# Pairing a minibinder with a T9SS sorting domain

The target is a T9SS type A sorting domain-containing protein from Candidatus Marinimicrobia.

Target sequence, possibly one domain of the protein: MFKSWQFCRTHIPFLTTEKLPTPEQGIITGVRNELSEILPIAIKLSQNYPNPFNPATKIEFSLPKRSETSLIIYNVLGQEVKRLLDGDLAAGDYELFWDASRYSSGVYLYELRTEKYRFVRKMLLVK

Starting minibinder, 65 residues: QRAFARPPGMFLIIRAPADTPELRREVRRLFEQLKADHQEDGDPVYVRVYYPGPNGEREEVFAAR

Predicted structure:
Amino acid sequence: MFKSWQFCRTHIPFLTTEKLPTPEQGIITGVRNELSEILPIAIKLSQNYPNPFNPATKIEFSLPKRSETSLIIYNVLGQEVKRLLDGDLAAGDYELFWDASRYSSGVYLYELRTEKYRFVRKMLLVK
Amino acid sequence: QRAFARPPGMFLIIRAPADTPELRREVRRLFEQLKADHQEDGDPVYVRVYYPGPNGEREEVFAAR
Repeated sequence: MFKSWQFCRTHIPFLTTEKLPTPEQGIITGVRNELSEILPIAIKLSQNYPNPFNPATKIEFSLPKRSETSLIIYNVLGQEVKRLLDGDLAAGDYELFWDASRYSSGVYLYELRTEKYRFVRKMLLVK
Repeated sequence: QRAFARPPGMFLIIRAPADTPELRREVRRLFEQLKADHQEDGDPVYVRVYYPGPNGEREEVFAAR
């Protein structure tokens, strides 16, 4: 019975460059780094950053175990405008960078849904 | 809009909890599904995965346009 781990990670804001992301974004592991499998404590959906955004933003989430998962963008009327992820996702920490250049300014919702949980947050696209 | 000429798209970074053949297969399946799902919109998809290892992390990169 060891407590869940958190797998915190170095990020660069590569959404703000014209170049492909570099691999020097390291993985900062927690205590007990000798363990070969480190799982998140709980399912989590973070607030996007930046917010407001123009036209790109980062959405972070964590899965403590393999789960059927979707990440879907809705407009304020609840209509699906983009399905970013949908399928069986492995346990781990996820950072999704989304470029919303083709979408209109306004409020959008992003929903992380698994078999047991549903999280919804708002984000503001300002062009 | 973005200041540089970069097409709209999606970048996904995954920090895997382990480096196992099962996880590598799962990541490849995810990439193929993302490629299929986003190809209709013409959006490029990038996936970068970091796996832990005894000599530092290992990296896998998938890209489709």

The binder's first strand pairs with the target strand running from Asp93 to Asp99, laying side chains against target Tyr94, Leu96 and Phe97. The binder's helix covers target Leu84, Leu85 and Leu89, while binder Asp41 and Asp43 meet target Lys82 and Arg102.

All structures and outcomes here come from computational prediction, with no assay behind them. Each variant makes one or more swaps in the baseline, the best binder so far.

## The paired strand and its surroundings

The first variant combines R2Q, F4Y, L12V and D43L, and predicted affinity falls sharply. In the baseline, binder Leu12 rests on target Tyr94 and Leu96, and binder Asp43 forms salt bridges with target Lys82 and Arg102. Loop positions 2 and 4 have no lasting partner. The variant cannot be placed reliably, so a shortened hydrophobic side chain and a missing charge are only likely causes.

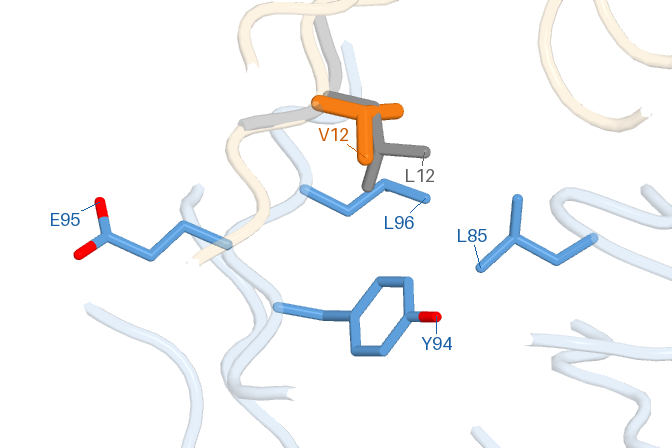
L12V beside target Leu85, Tyr94 and Leu96, with the old side chain gray, the new one orange and target residues blue. The close-ups each come from a single predicted structure, whose polar contacts are dashed; the text counts only contacts that most of the models share.

Together, I14F, E26V and Y46L are expected to reduce affinity greatly. Binder Ile14 lies against target Tyr94, Glu26 in the binder's helix pairs with target Arg66, and binder Tyr46 has no stable contact. No dependable complex emerges. Phenylalanine may crowd the strand interface, but its effect is not isolated.

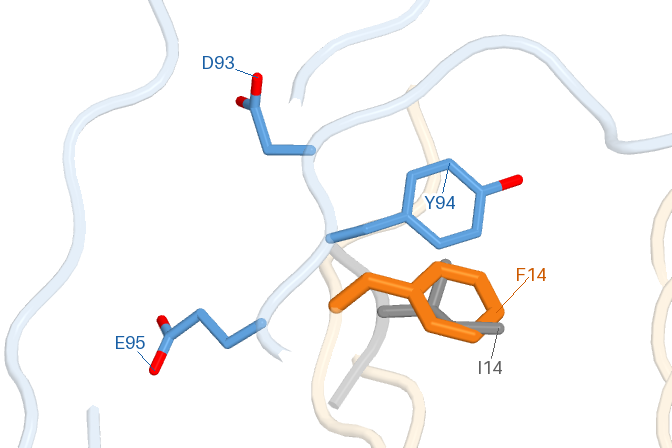
I14F laid onto the earlier pose, near target Asp93, Tyr94 and Glu95.

M10V, L12Y, T20Y and E26D bring a large predicted loss. Binder Met10 and Leu12 share target Leu96 in the baseline, while loop position 20 is free. Aspartate keeps the charge at 26 but shortens its reach, and tyrosine may be too bulky at 12. With the binding mode uncertain, neither explanation is established.

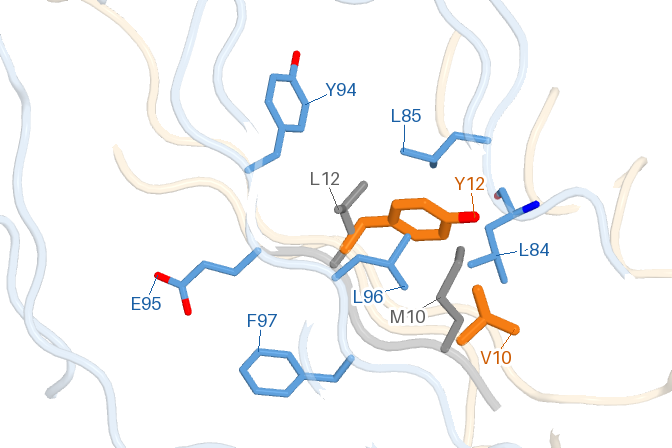
L12Y and M10V laid onto the earlier pose, among target Leu84, Leu85, Tyr94 and Leu96.

The set F4V, P7D, R48F and Y50K is predicted to diminish binding. Of these loop and second-strand residues, only binder Pro7 even grazes the target, at Asp99. The variant has no trustworthy placement, and the old contacts do not explain why.

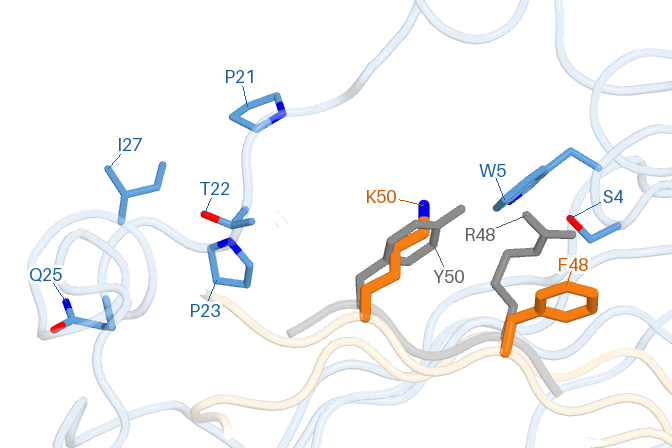
R48F and Y50K with target residues including Ser4, Trp5, Pro23 and Ile27.

With Q1N, R6F, R15L and Y50W, predicted affinity drops steeply. Only binder Arg15 has steady partners beforehand: its backbone bonds to target Asp93 and its charge pairs with target Glu95. Leucine cannot form that salt bridge, which may contribute, though the new complex is too uncertain to interpret.

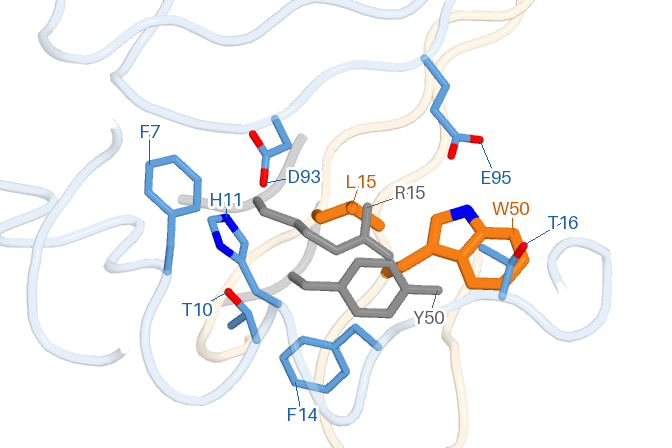
R15L and Y50W with target residues including Phe7, His11, Asp93 and Glu95.

## The helix and the ends of the strand

Combining M10V, E26A and D37N is expected to enhance affinity, and this becomes the baseline. The binder shifts. Its Val10 keeps target Leu96 but releases Leu84, and its Ala26 gives up the salt bridge to target Arg66. Binder Asn37 lightly meets target Leu85 and Asp86, so removing a negative charge there may ease repulsion. No swap earns individual credit, but the Arg66 bridge appears dispensable.

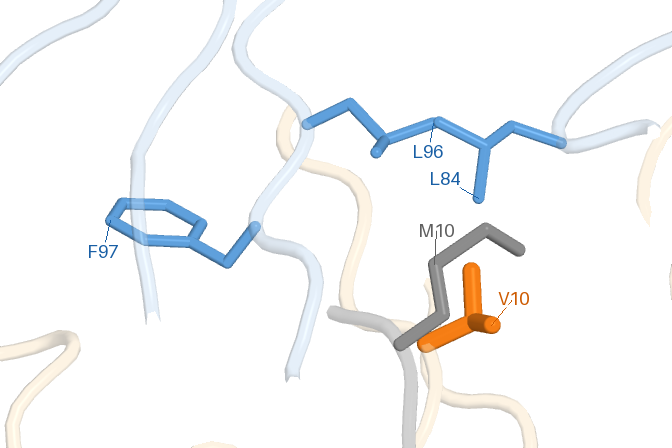
M10V beside target Leu84, Leu96 and Phe97.

A16L alone gives a predicted gain and is carried forward. At this end of the binder's first strand, alanine has no steady partner, whereas leucine just reaches target Ala90 and Ala91. The pose adjusts, and binder Pro17 loses its packing against target Ala91. Such light new contact suggests that leucine may help partly by changing how the binder sits.

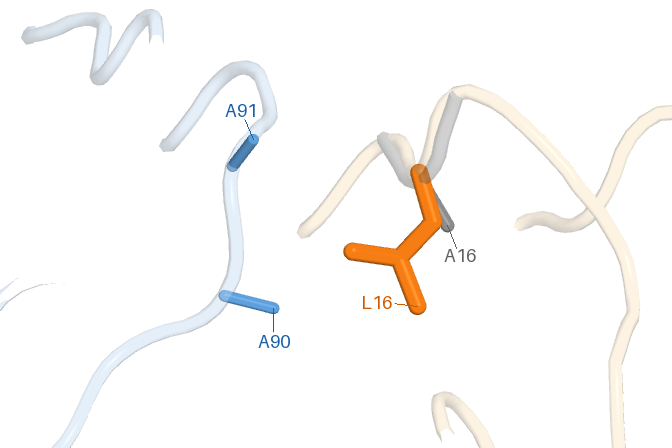
A16L near target Ala90 and Ala91, with the old binder laid onto the new pose.

F11Y, T20P and L23F are predicted to diminish binding greatly. Binder Tyr11 retains the backbone bond and packing with target Phe97, and position 20 stays free. Binder Phe23 turns a light touch into packing on target Ala90 and Ala91. The shifted binder gains other contacts too, but its His38 stops packing against target Leu84. Added contacts evidently need not help, and the cause of the loss is unclear.

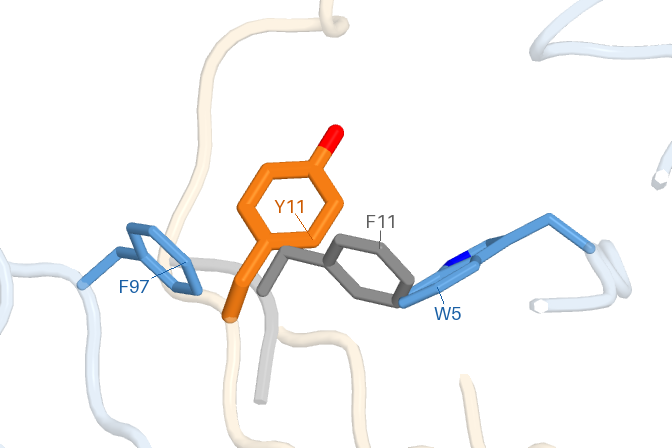
F11Y near target Trp5 and Phe97, with the old binder laid onto the new pose.

P7E leaves predicted affinity about level and is not kept. This loop position goes from no stable contact to brushing target Asp99. New hydrogen bonds join binder Gly9 to target Asp99 and binder Asn37 to target Arg83, without a net benefit.

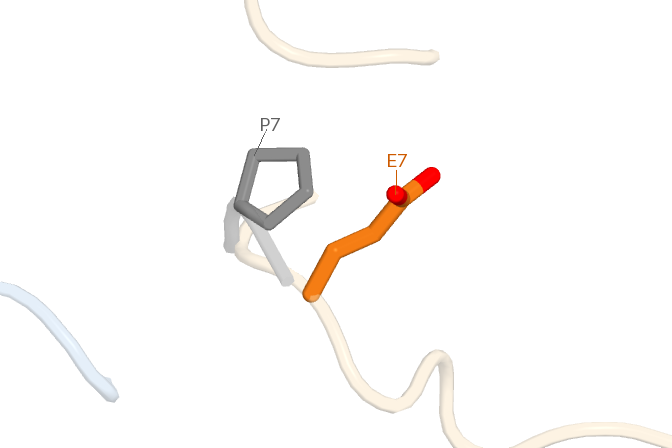
P7E, with no target residue close enough to be drawn.

R15F is expected to reduce affinity. The backbone bond to target Asp93 survives, and the ring lies against target Asp93 and Glu95. Arginine has no steady salt bridge in this baseline, yet its positive charge plausibly suits these acidic neighbors better than a hydrophobic group does, consistent with the variant containing R15L.

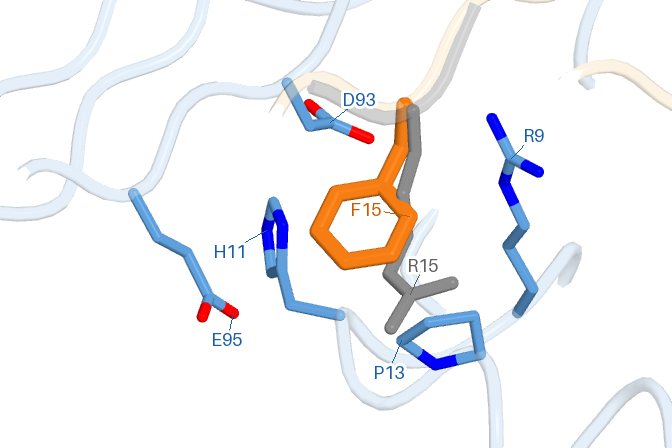
R15F with target residues including His11, Asp93 and Glu95.

## The N-terminal loop and the helix face

With R6G, P7E, Q33R and R48E, predicted affinity rises, and all four enter the baseline. Where binder Gln33 only skims the surface, Arg33 forms a salt bridge and a hydrogen bond with target Asp86 and rests on target Gly87. The backbones of binder Glu7 and Gly9 bond to target Asp99, while binder Gly6 and Glu48 make only glancing contacts. Arginine is an attractive explanation, since P7E alone changes little, but the swaps may act together.

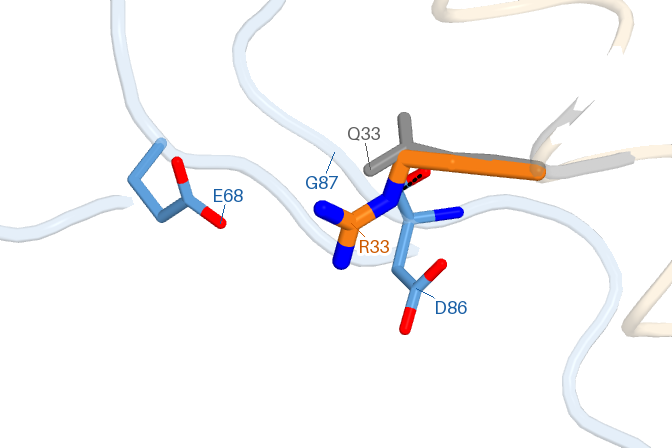
Q33R near target Glu68, Asp86 and Gly87, with the old binder laid onto the new pose.

A3L makes little predicted difference, so alanine stays. Binder Ala3 sits against target Phe7, whereas leucine merely grazes target Cys8. Packing elsewhere is both gained and lost, suggesting that these peripheral contacts can be traded.

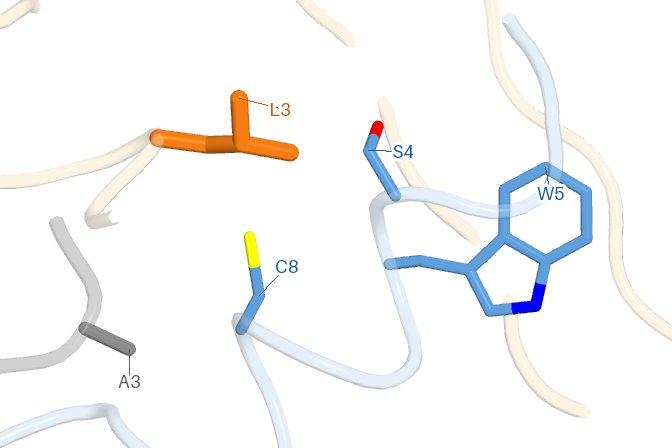
A3L near target Ser4, Trp5 and Cys8.

For L12Q, P17M and L34V, the predicted loss is large. Binder Leu12 nestles among target Leu85, Tyr94 and Leu96, and binder Leu34 also covers target Leu85, while binder Pro17 hardly reaches the surface. No reliable pose results. A polar amide and a shorter side chain could both weaken this hydrophobic cluster.

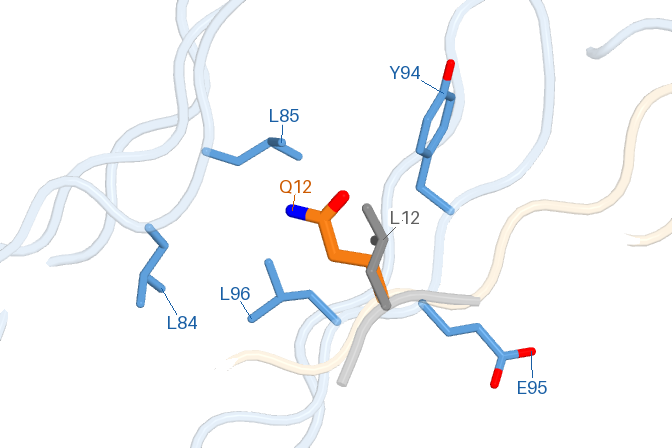
L12Q laid onto the earlier pose, among target Leu85, Tyr94 and Leu96.

R15Y, L23A, R33K and D43V lower predicted affinity. Binder Tyr15 adds packing, Ala23 loses a faint contact, and Lys33 keeps the salt bridge to target Asp86 without the hydrogen bond to its backbone. Binder Val43 forfeits the bridges to target Lys82 and Arg102. Poorer charge matching is a reasonable inference, though packing on target Trp5 also decreases.

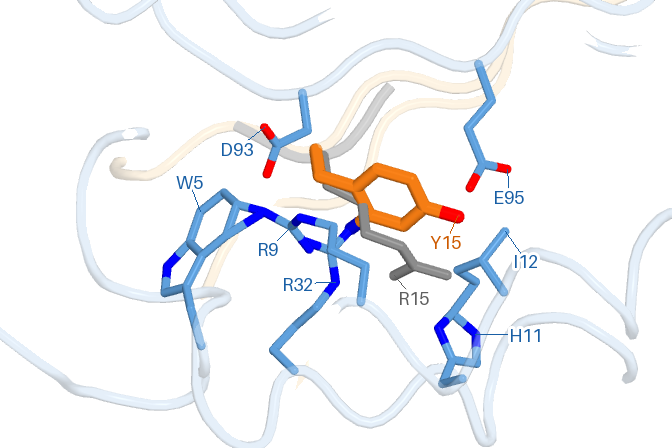
R15Y with target residues including Arg32, Asp93 and Glu95.

On its own, R33P is predicted to diminish binding. Proline loses arginine's contacts with target Asp86 and Gly87, and neighboring binder Leu30 comes off target Leu85. Because proline lacks the backbone NH that a helix uses for hydrogen bonding, distortion may add to the cost of the missing charge.

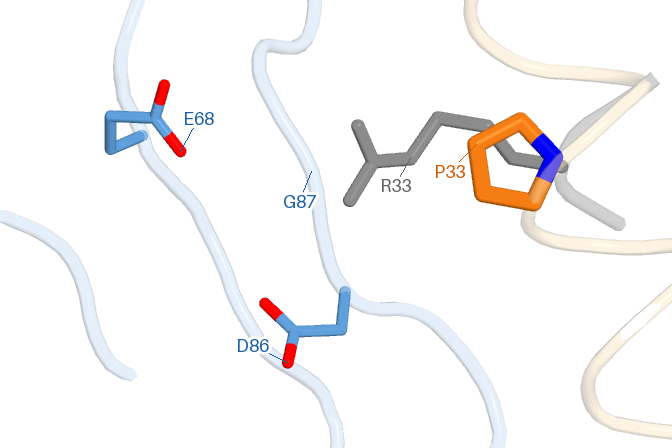
R33P near target Glu68, Asp86 and Gly87.

## The rim and the hydrophobic center

E7L, P17Y, N55K and V61A leave predicted binding essentially unchanged, and the baseline stands. Binder Tyr17 reaches target residues 37 to 40 and hydrogen-bonds to target Asp93. Meanwhile, binder position 7 loses its bond to target Asp99, position 61 leaves target Trp5, and position 55 remains free. Gains and losses may cancel, or each may be small.

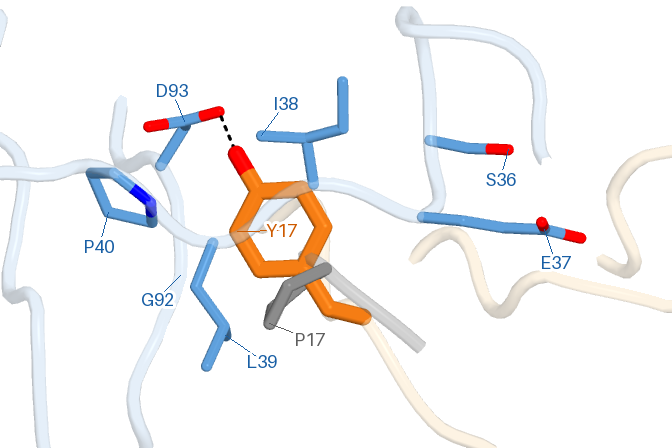
P17Y with target residues including Glu37, Ile38, Leu39, Pro40 and Asp93.

Predicted affinity holds steady with V61R, which is not adopted. Valine on the binder's third strand rests against target Trp5, while arginine finds no lasting partner. Binder Tyr46 also leaves that tryptophan, so these rim contacts seem to contribute little.

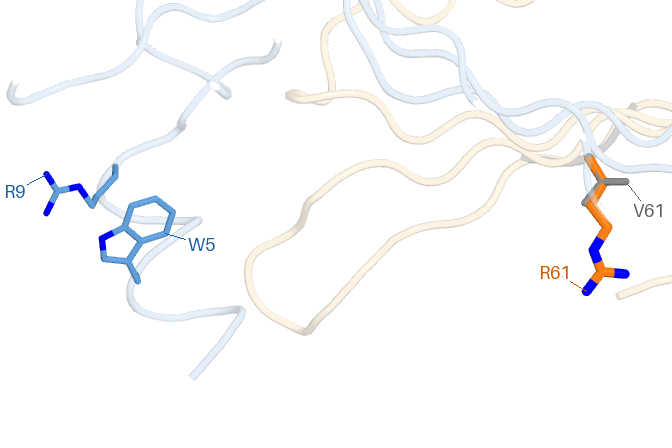
V61R near target Trp5 and Arg9.

E7F, F11R and L34K are expected to reduce affinity sharply. Binder Phe7 lacks the backbone bond to target Asp99, although binder Arg11 still pairs with and lies against target Phe97. Binder Lys34 exchanges packing on target Leu85 for a hydrogen bond to the backbone of target Leu84. Since position 7 tolerates other changes, placing charges at hydrophobic positions is the likelier cause.

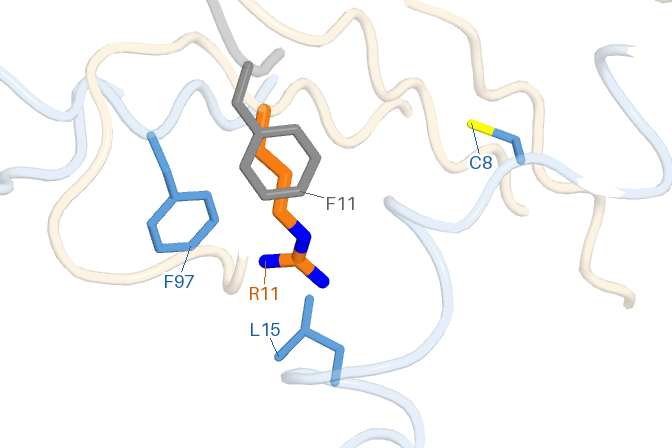
F11R near target Cys8, Leu15 and Phe97.

## The interface as a whole

The best design carries R6G, P7E, M10V, A16L, E26A, Q33R, D37N and R48E, for a large predicted gain over the start.

Final sequence: QRAFAGEPGVFLIIRLPADTPELRRAVRRLFERLKANHQEDGDPVYVEVYYPGPNGEREEVFAAR

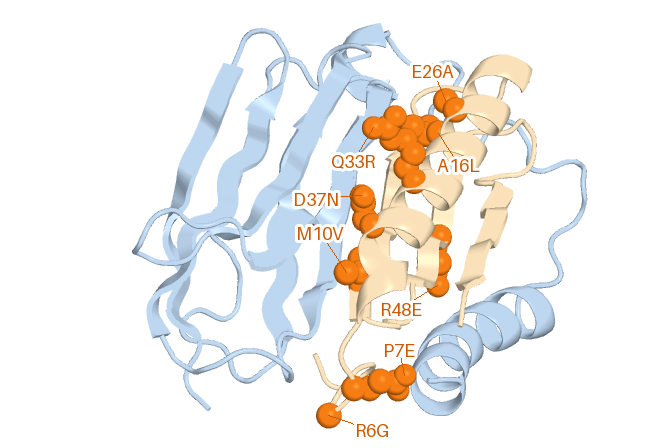
The final complex, with the target pale blue, the binder pale orange and side chains that differ from the start as orange spheres.

The predictions favor a binder strand that pairs with target Asp93 to Asp99 and presents hydrophobic side chains: valine at 10, phenylalanine at 11, leucine at 12 and isoleucine at 14. Binder Leu30 and Leu34 extend that surface over target Leu85. Leucine at 16 is the only swap with a predicted benefit in isolation, and most other preferences rest on grouped swaps.

Around this center, the models favor matched polar groups: binder Arg15 near target Asp93 and Glu95, binder Arg33 and neutral Asn37 at target Asp86, and binder His38, Asp41 and Asp43 by the basic patch of target Lys82 and Arg102. Binder positions 3, 7 and 61 appear more forgiving. The predictions argue against resizing Leu12, putting polar or charged groups in the hydrophobic center, replacing Arg15 or Asp43 with hydrophobic residues, and placing proline at helix position 33.